The binder, an antibody Fv, covered a patch of loops, strands and helices on the RecQ mediated genome instability protein 1 N-terminal domain-containing protein from Fomitopsidaceae. This surface offered glutamates and arginines for polar pairing and histidines for packing.

Target: MTTYSKQQTEPAALCQIHSISPEHVSRKLRTAGRLLMYEQETSMMLLAHGEIAVLVDLSLCLEPFKATPWLKESHSILTVIGTLEELDSPYRPPVLPLHARPVEVDLQLVLRAISVRECPQLDLELWNRAISLRDQQLGAITP

Starting design: VH: QVQLVQSGAEVKKPGASVKVSCKAFGYSFIVGPIHWVRQAPGQGLEWVGWINMHSGTTNYAQKFQGRVTMTRDTSISTAYMELSRLRSDDTAVYYCARDNYDEGNLDIWGQGTMVTVSS VL: DIQMTQSPSSVSASVGDRVTIACRASESIYSYLNWYQQRPGKAPQLLIYAASTLQSGVPSRFSGSGSGTDFTLTINSLQPEDFATYYCQQSYDDNTTFGGGTKLEIK

All structures and outcomes were computed by modelling and comparing interfaces, and none was measured. Numbering is sequential along each chain, with binder residues marked VH or VL. Replacements were carried forward only when a trial improved on the running best.

## Trial 1

Variant VH S28T/V31G/D102L with VL Y30G had far lower predicted affinity than the start. It could not be placed reliably. The glycines removed side chains that had packed against target H18 and H49 (VH V31) and H99 (VL Y30), while leucine could not keep the VH D102 salt bridge to target R34.

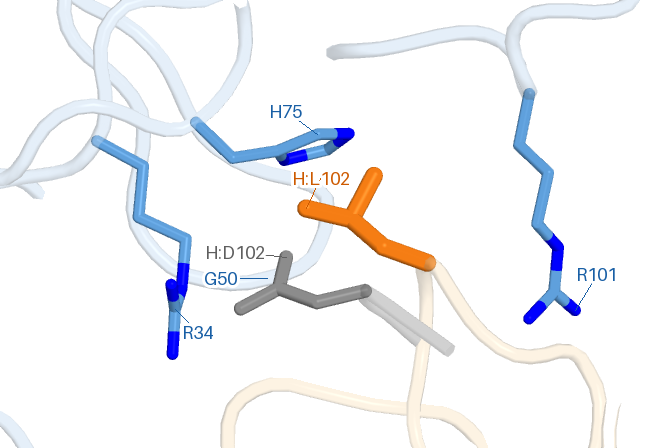
VH D102L overlaid on the earlier pose, with the old side chain gray, the new one orange, and target R34, G50, H75 and R101 blue. The close-ups each come from a single predicted structure, whose polar contacts are dashed; some don't hold up in repeat predictions, and the text doesn't count them.

## Trial 2

The way I see it, VH I30L/H54P/Y101H/G104K was a large predicted loss for binding. No dependable pose emerged. Proline could not supply the VH H54 hydrogen bond to target E104, and lysine at VH 104 may have been repelled by nearby target R101.

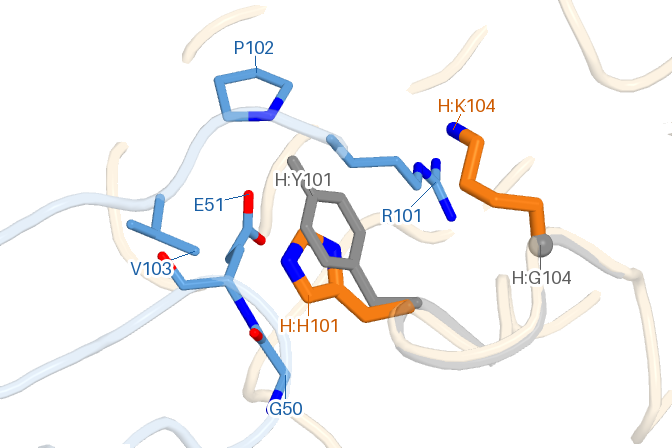
VH Y101H/G104K on the earlier pose, near target E51, R101 and P102.

## Trial 3

The expected effect of VH G32Y/N52S/D102L with VL Y32F was much weaker binding. The pose was uncertain. The charge paired with target R34 was again removed, and tyrosine may have crowded target E51, which VH G32 had only grazed.

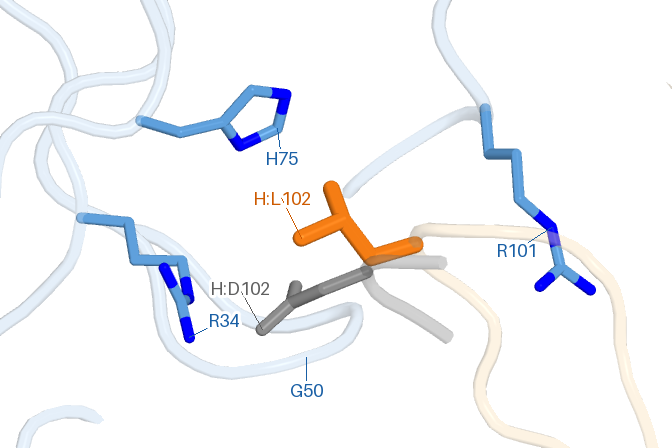
VH D102L on the earlier pose, near target R34 and H75.

## Trial 4

With VH V31I and VL Y32F, predicted affinity fell sharply. VH V31 had packed against target H18 and H49 and bonded backbone to backbone with target E51, while VL Y32 had rested on target H99. Without a reliable new pose, the contacts did not explain why such conservative replacements cost so much.

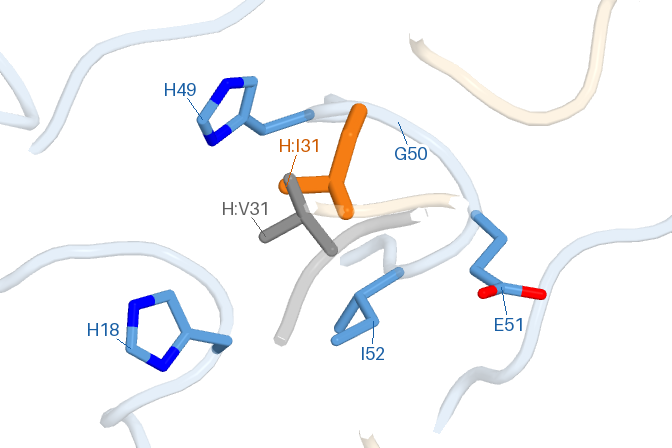
VH V31I on the earlier pose, near target H18, H49 and E51.

## Trial 5

I read VH G26T/D102Y as a large loss for modelled binding. The model settled on no clear arrangement. VH G26 had only brushed target R129, so losing the salt bridge to target R34 seemed the likelier cause, though the glycine's flexibility could also have mattered.

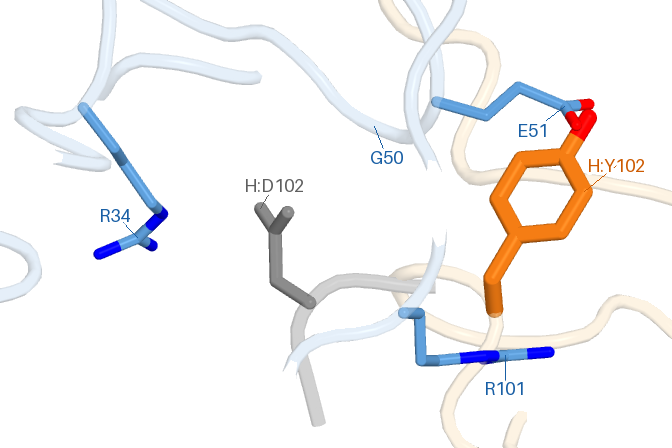
VH D102Y on the earlier pose, near target R34 and R101.

## Trial 6

VH G26S with VL Y30Q was expected to weaken binding greatly. Placement was unreliable. Glutamine removed an aromatic ring from target H99, and serine may have strained CDR-H1 near target R129.

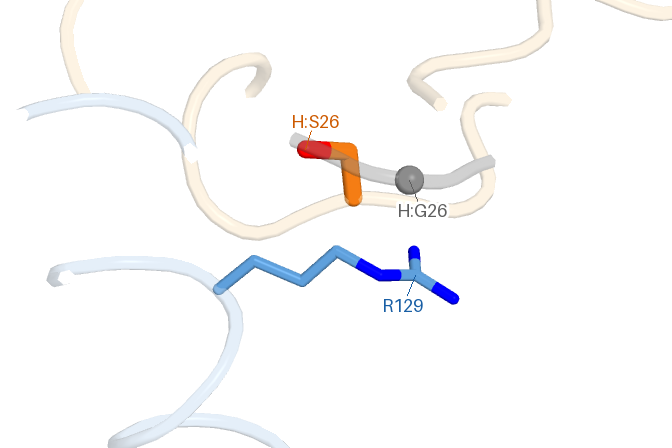
VH G26S beside target R129.

## Trial 7

Variant VH N52Y/D99T fell far below the running best in predicted affinity. VH N52 had hydrogen-bonded to target E51, and VH D99 had formed a salt bridge with target R101. Added bulk and lost charge plausibly disrupted these links, though no trustworthy pose confirmed it.

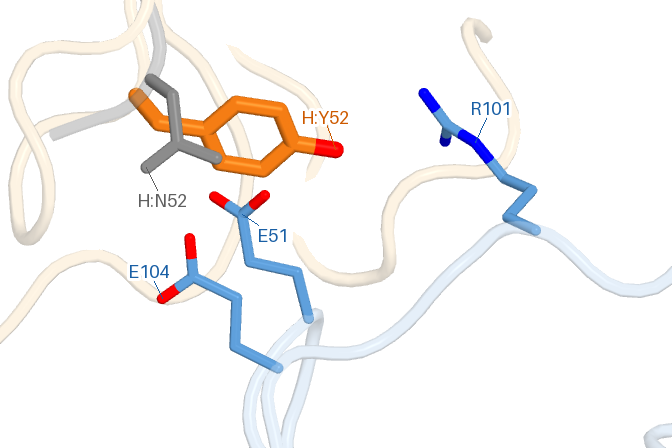
VH N52Y on the earlier pose, near target E51, R101 and E104.

## Trial 8

As I see it, VH S55V/Y101F was a predicted gain for binding, and it became the running best. Valine packed against target E104, which serine had scarcely reached. Phenylalanine lost the hydrogen bond to the target P102 backbone and traded packing there for target V103, while keeping its contacts with target G50, E51 and R101.

Elsewhere, VH V31 gained packing on target G50, and VH H54 lost its hydrogen bond to target E104. The added packing may have outweighed the lost bonds.

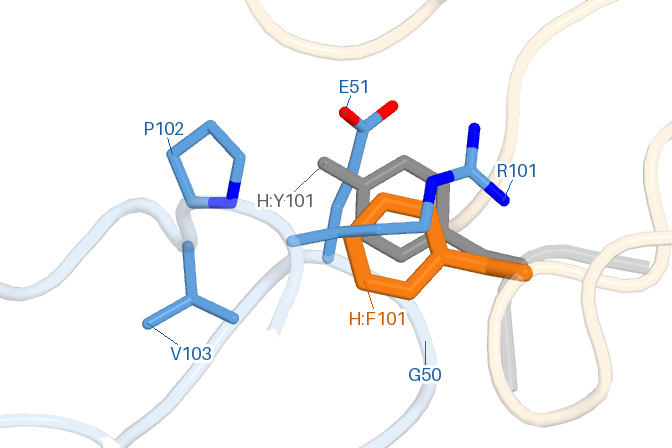
VH Y101F among target G50, E51, R101, P102 and V103.

## Trial 9

The predicted effect of VH S28K with VL Y30S was far weaker binding. The complex was poorly defined. VH S28 had by then only skimmed target Q16, H49, E125 and N128. A long, charged lysine may have fitted badly there, and serine gave up ring packing against target H99.

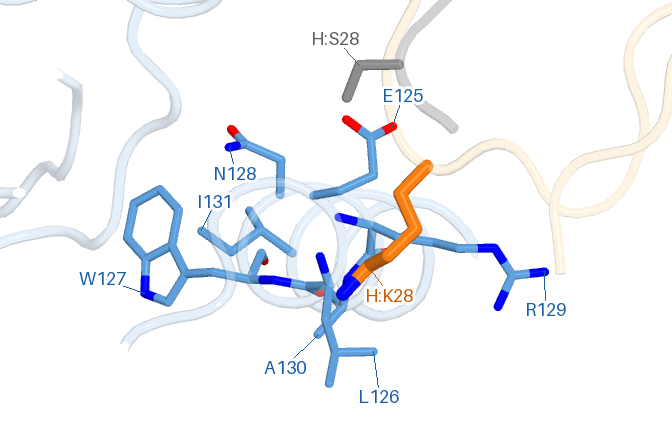
VH S28K on the earlier pose, near target E125, N128 and R129.

## Trial 10

With VH Y27K/F101N, computed affinity dropped steeply. No convincing pose remained. Asparagine probably could not replace the broad ring lying against target G50, E51, R101 and V103, while lysine added charge near target E125 and R129.

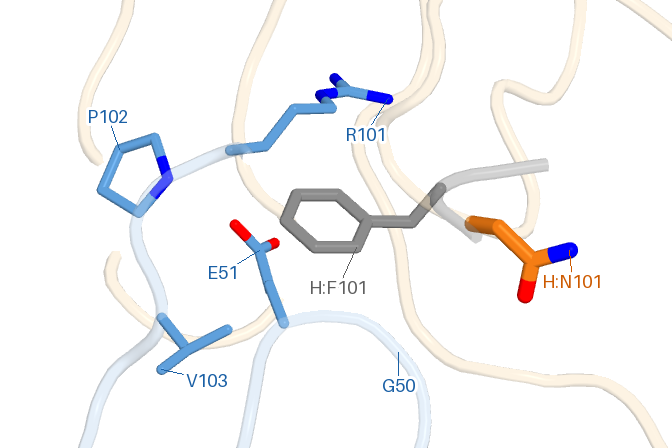
VH F101N on the earlier pose, near target G50, E51 and R101.

## Trial 11

To my eye, VH D99A/F101R was a heavy predicted loss. The geometry was uncertain, but target R101 lost its acidic partner and its aromatic neighbor became a positive charge, suggesting repulsion.

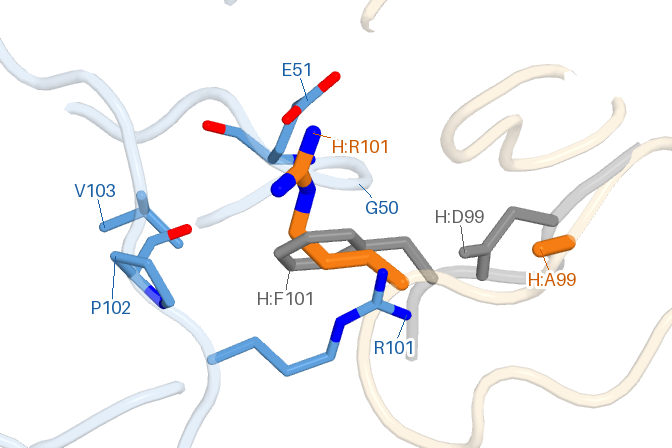
VH D99A/F101R on the earlier pose, near target E51 and R101.

## Trial 12

The expected result of VH H54F/D99E was much weaker binding, and the binder adopted a different pose. VH 54 left target I52 and E104 for P64 and F65. VH 99 exchanged its salt bridge with target R101 for one with K66, plus a hydrogen bond to the target A67 backbone. Conserving the charge did not preserve the site in this pair.

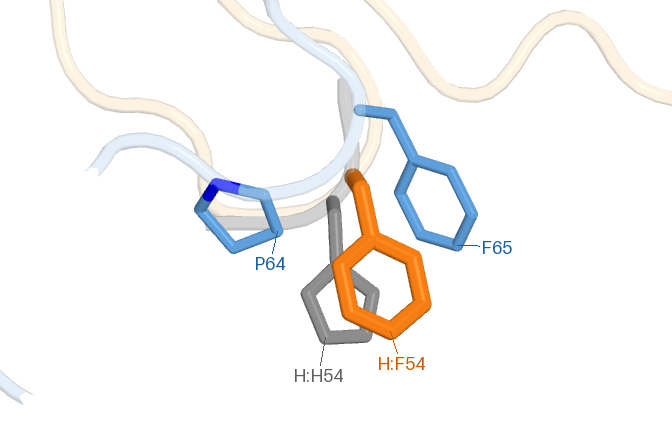
VH H54F near target P64 and F65, with the old binder laid onto the new pose.

## Trial 13

Variant VH S28I/F101Y/D102F with VL Y32F had greatly reduced predicted affinity. Its contacts could not be assigned reliably. As with leucine and tyrosine at VH 102, phenylalanine could not form the salt bridge to target R34, a recurring suspect that was never isolated.

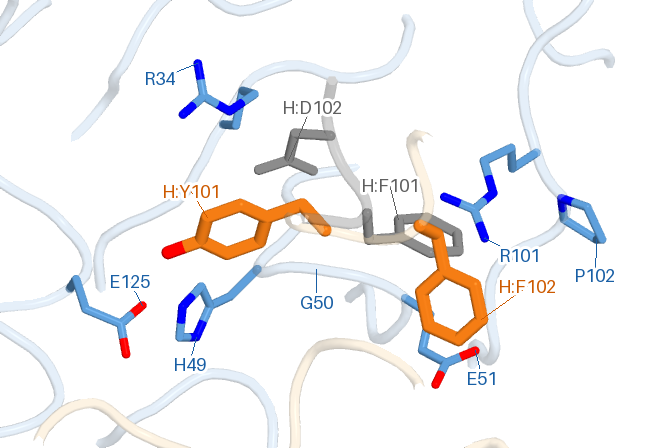
VH F101Y/D102F on the earlier pose, near target R34, E51 and R101.

## Trial 14

I took VH F101E with VL Y30F as a large loss for predicted binding. The model found no secure placement. Glutamate replaced a packing ring with negative charge beside target E51, probably a harsher change than removing a hydroxyl near target H99.

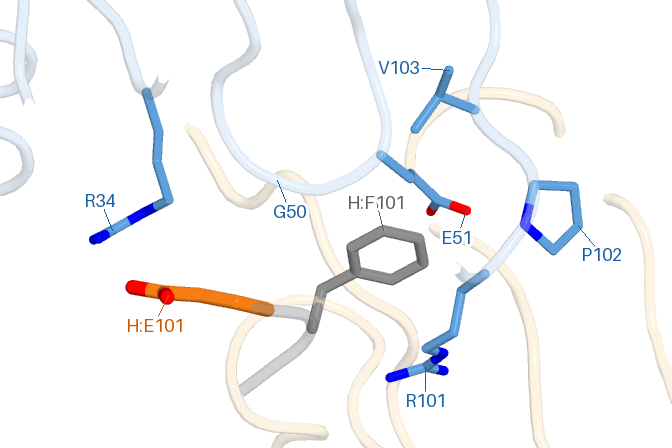
VH F101E on the earlier pose, near target G50, E51 and R101.

## Trial 15

VH V55H with VL Y30L was expected to leave binding about the same, so neither replacement was kept. Histidine retained packing on target E104 and added a hydrogen bond to it, while VH V31 lost its packing on target G50. Leucine still lay against target H99, suggesting that this contact did not require an aromatic ring.

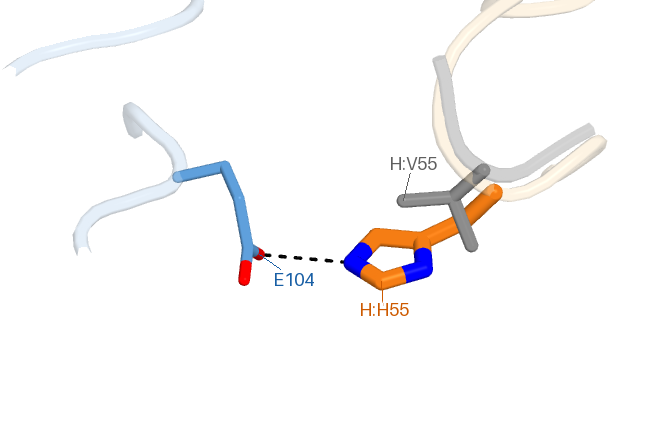
VH V55H beside target E104.

## Trial 16

With VH F101Y/G104H, predicted affinity increased, giving a new running best. Tyrosine restored the hydrogen bond to the target P102 backbone and gave up packing on target V103. Histidine packed against target R101, which glycine had hardly touched.

VH R98 regained the salt bridge to target E125 that it had at the start, and VH E103 formed one with target R34, although VH V31 lost packing on target G50. The gain may have reflected a better seated CDR-H3 overall.

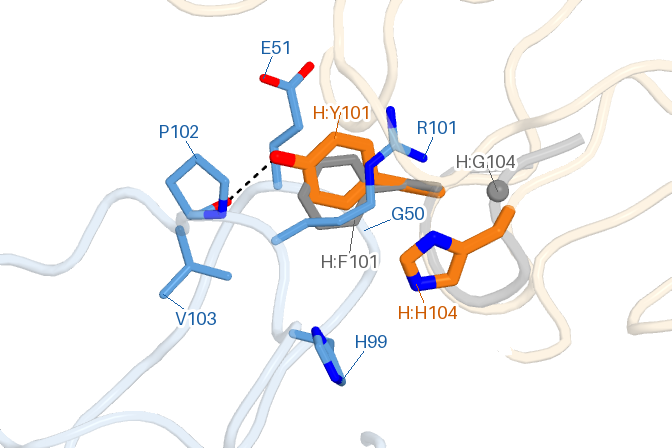
VH F101Y/G104H near target E51, H99, R101 and P102.

## Trial 17

The way I see it, VH S28I/G32D/N52S/M53A was a predicted gain, and all four replacements were kept. Isoleucine turned glancing contacts with target H18 and H49 into packing. VH S52 kept the hydrogen bond to target E51 without asparagine's packing, and VH A53 added one through its backbone. VH D32 only grazed target G50 and E51. Smaller CDR-H2 side chains may have let the loop settle closer, but no replacement could be credited alone.

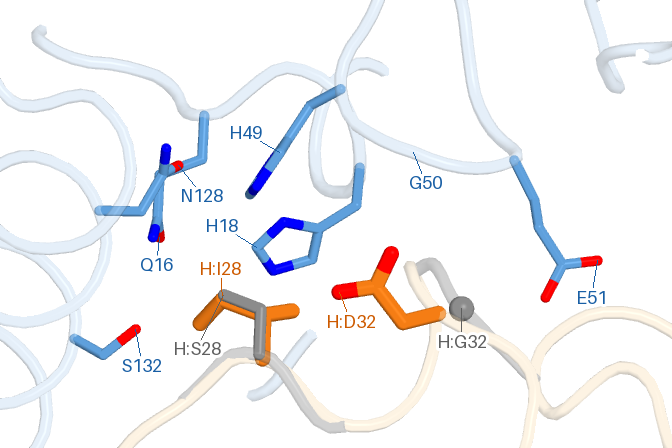
VH S28I/G32D near target H18, H49, G50 and E51.

## The overall best and what the target favored

The trial 17 design was the overall best, with far stronger predicted binding than the start. It carried VH S28I/G32D/N52S/M53A/S55V/G104H and an unchanged VL.

Final design: VH: QVQLVQSGAEVKKPGASVKVSCKAFGYIFIVDPIHWVRQAPGQGLEWVGWISAHVGTTNYAQKFQGRVTMTRDTSISTAYMELSRLRSDDTAVYYCARDNYDEHNLDIWGQGTMVTVSS VL: DIQMTQSPSSVSASVGDRVTIACRASESIYSYLNWYQQRPGKAPQLLIYAASTLQSGVPSRFSGSGSGTDFTLTINSLQPEDFATYYCQQSYDDNTTFGGGTKLEIK

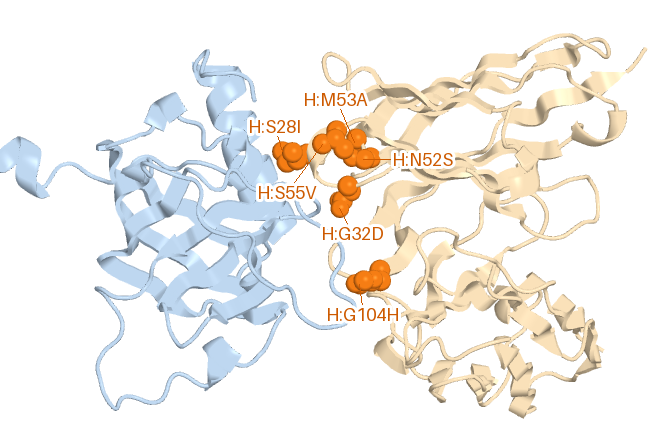
The final complex, with the target pale blue, the binder pale orange and side chains that differ from the start as orange spheres.

Because every trial combined replacements, preferences at single positions remained inferences. The predictions favored complementary charges in CDR-H3: VH D99 against target R101, VH D102 and E103 against target R34, and VH R98 against target E125. They also favored tyrosine or phenylalanine at VH 101, with histidine at VH 104 sharing the packing on target R101.

Target H18 and H49 suited aliphatic side chains at VH 28, 30 and 31. Target E51 suited a small hydrogen-bonding side chain at VH 52 and access to the backbone at VH 31 and 53. VH H54 covered target I52 and E104, and VL Y30, Y32 and Y92 covered target H99, with leucine apparently tolerated at VL 30.

The predictions disfavored variants that replaced VH D99 or D102, put charged or smaller polar residues at VH 101, or put glycine, serine or glutamine at VL 30. Changes at VH G26, V31 and H54 or VL Y32, even conservative ones, appeared only in variants with much weaker predicted binding.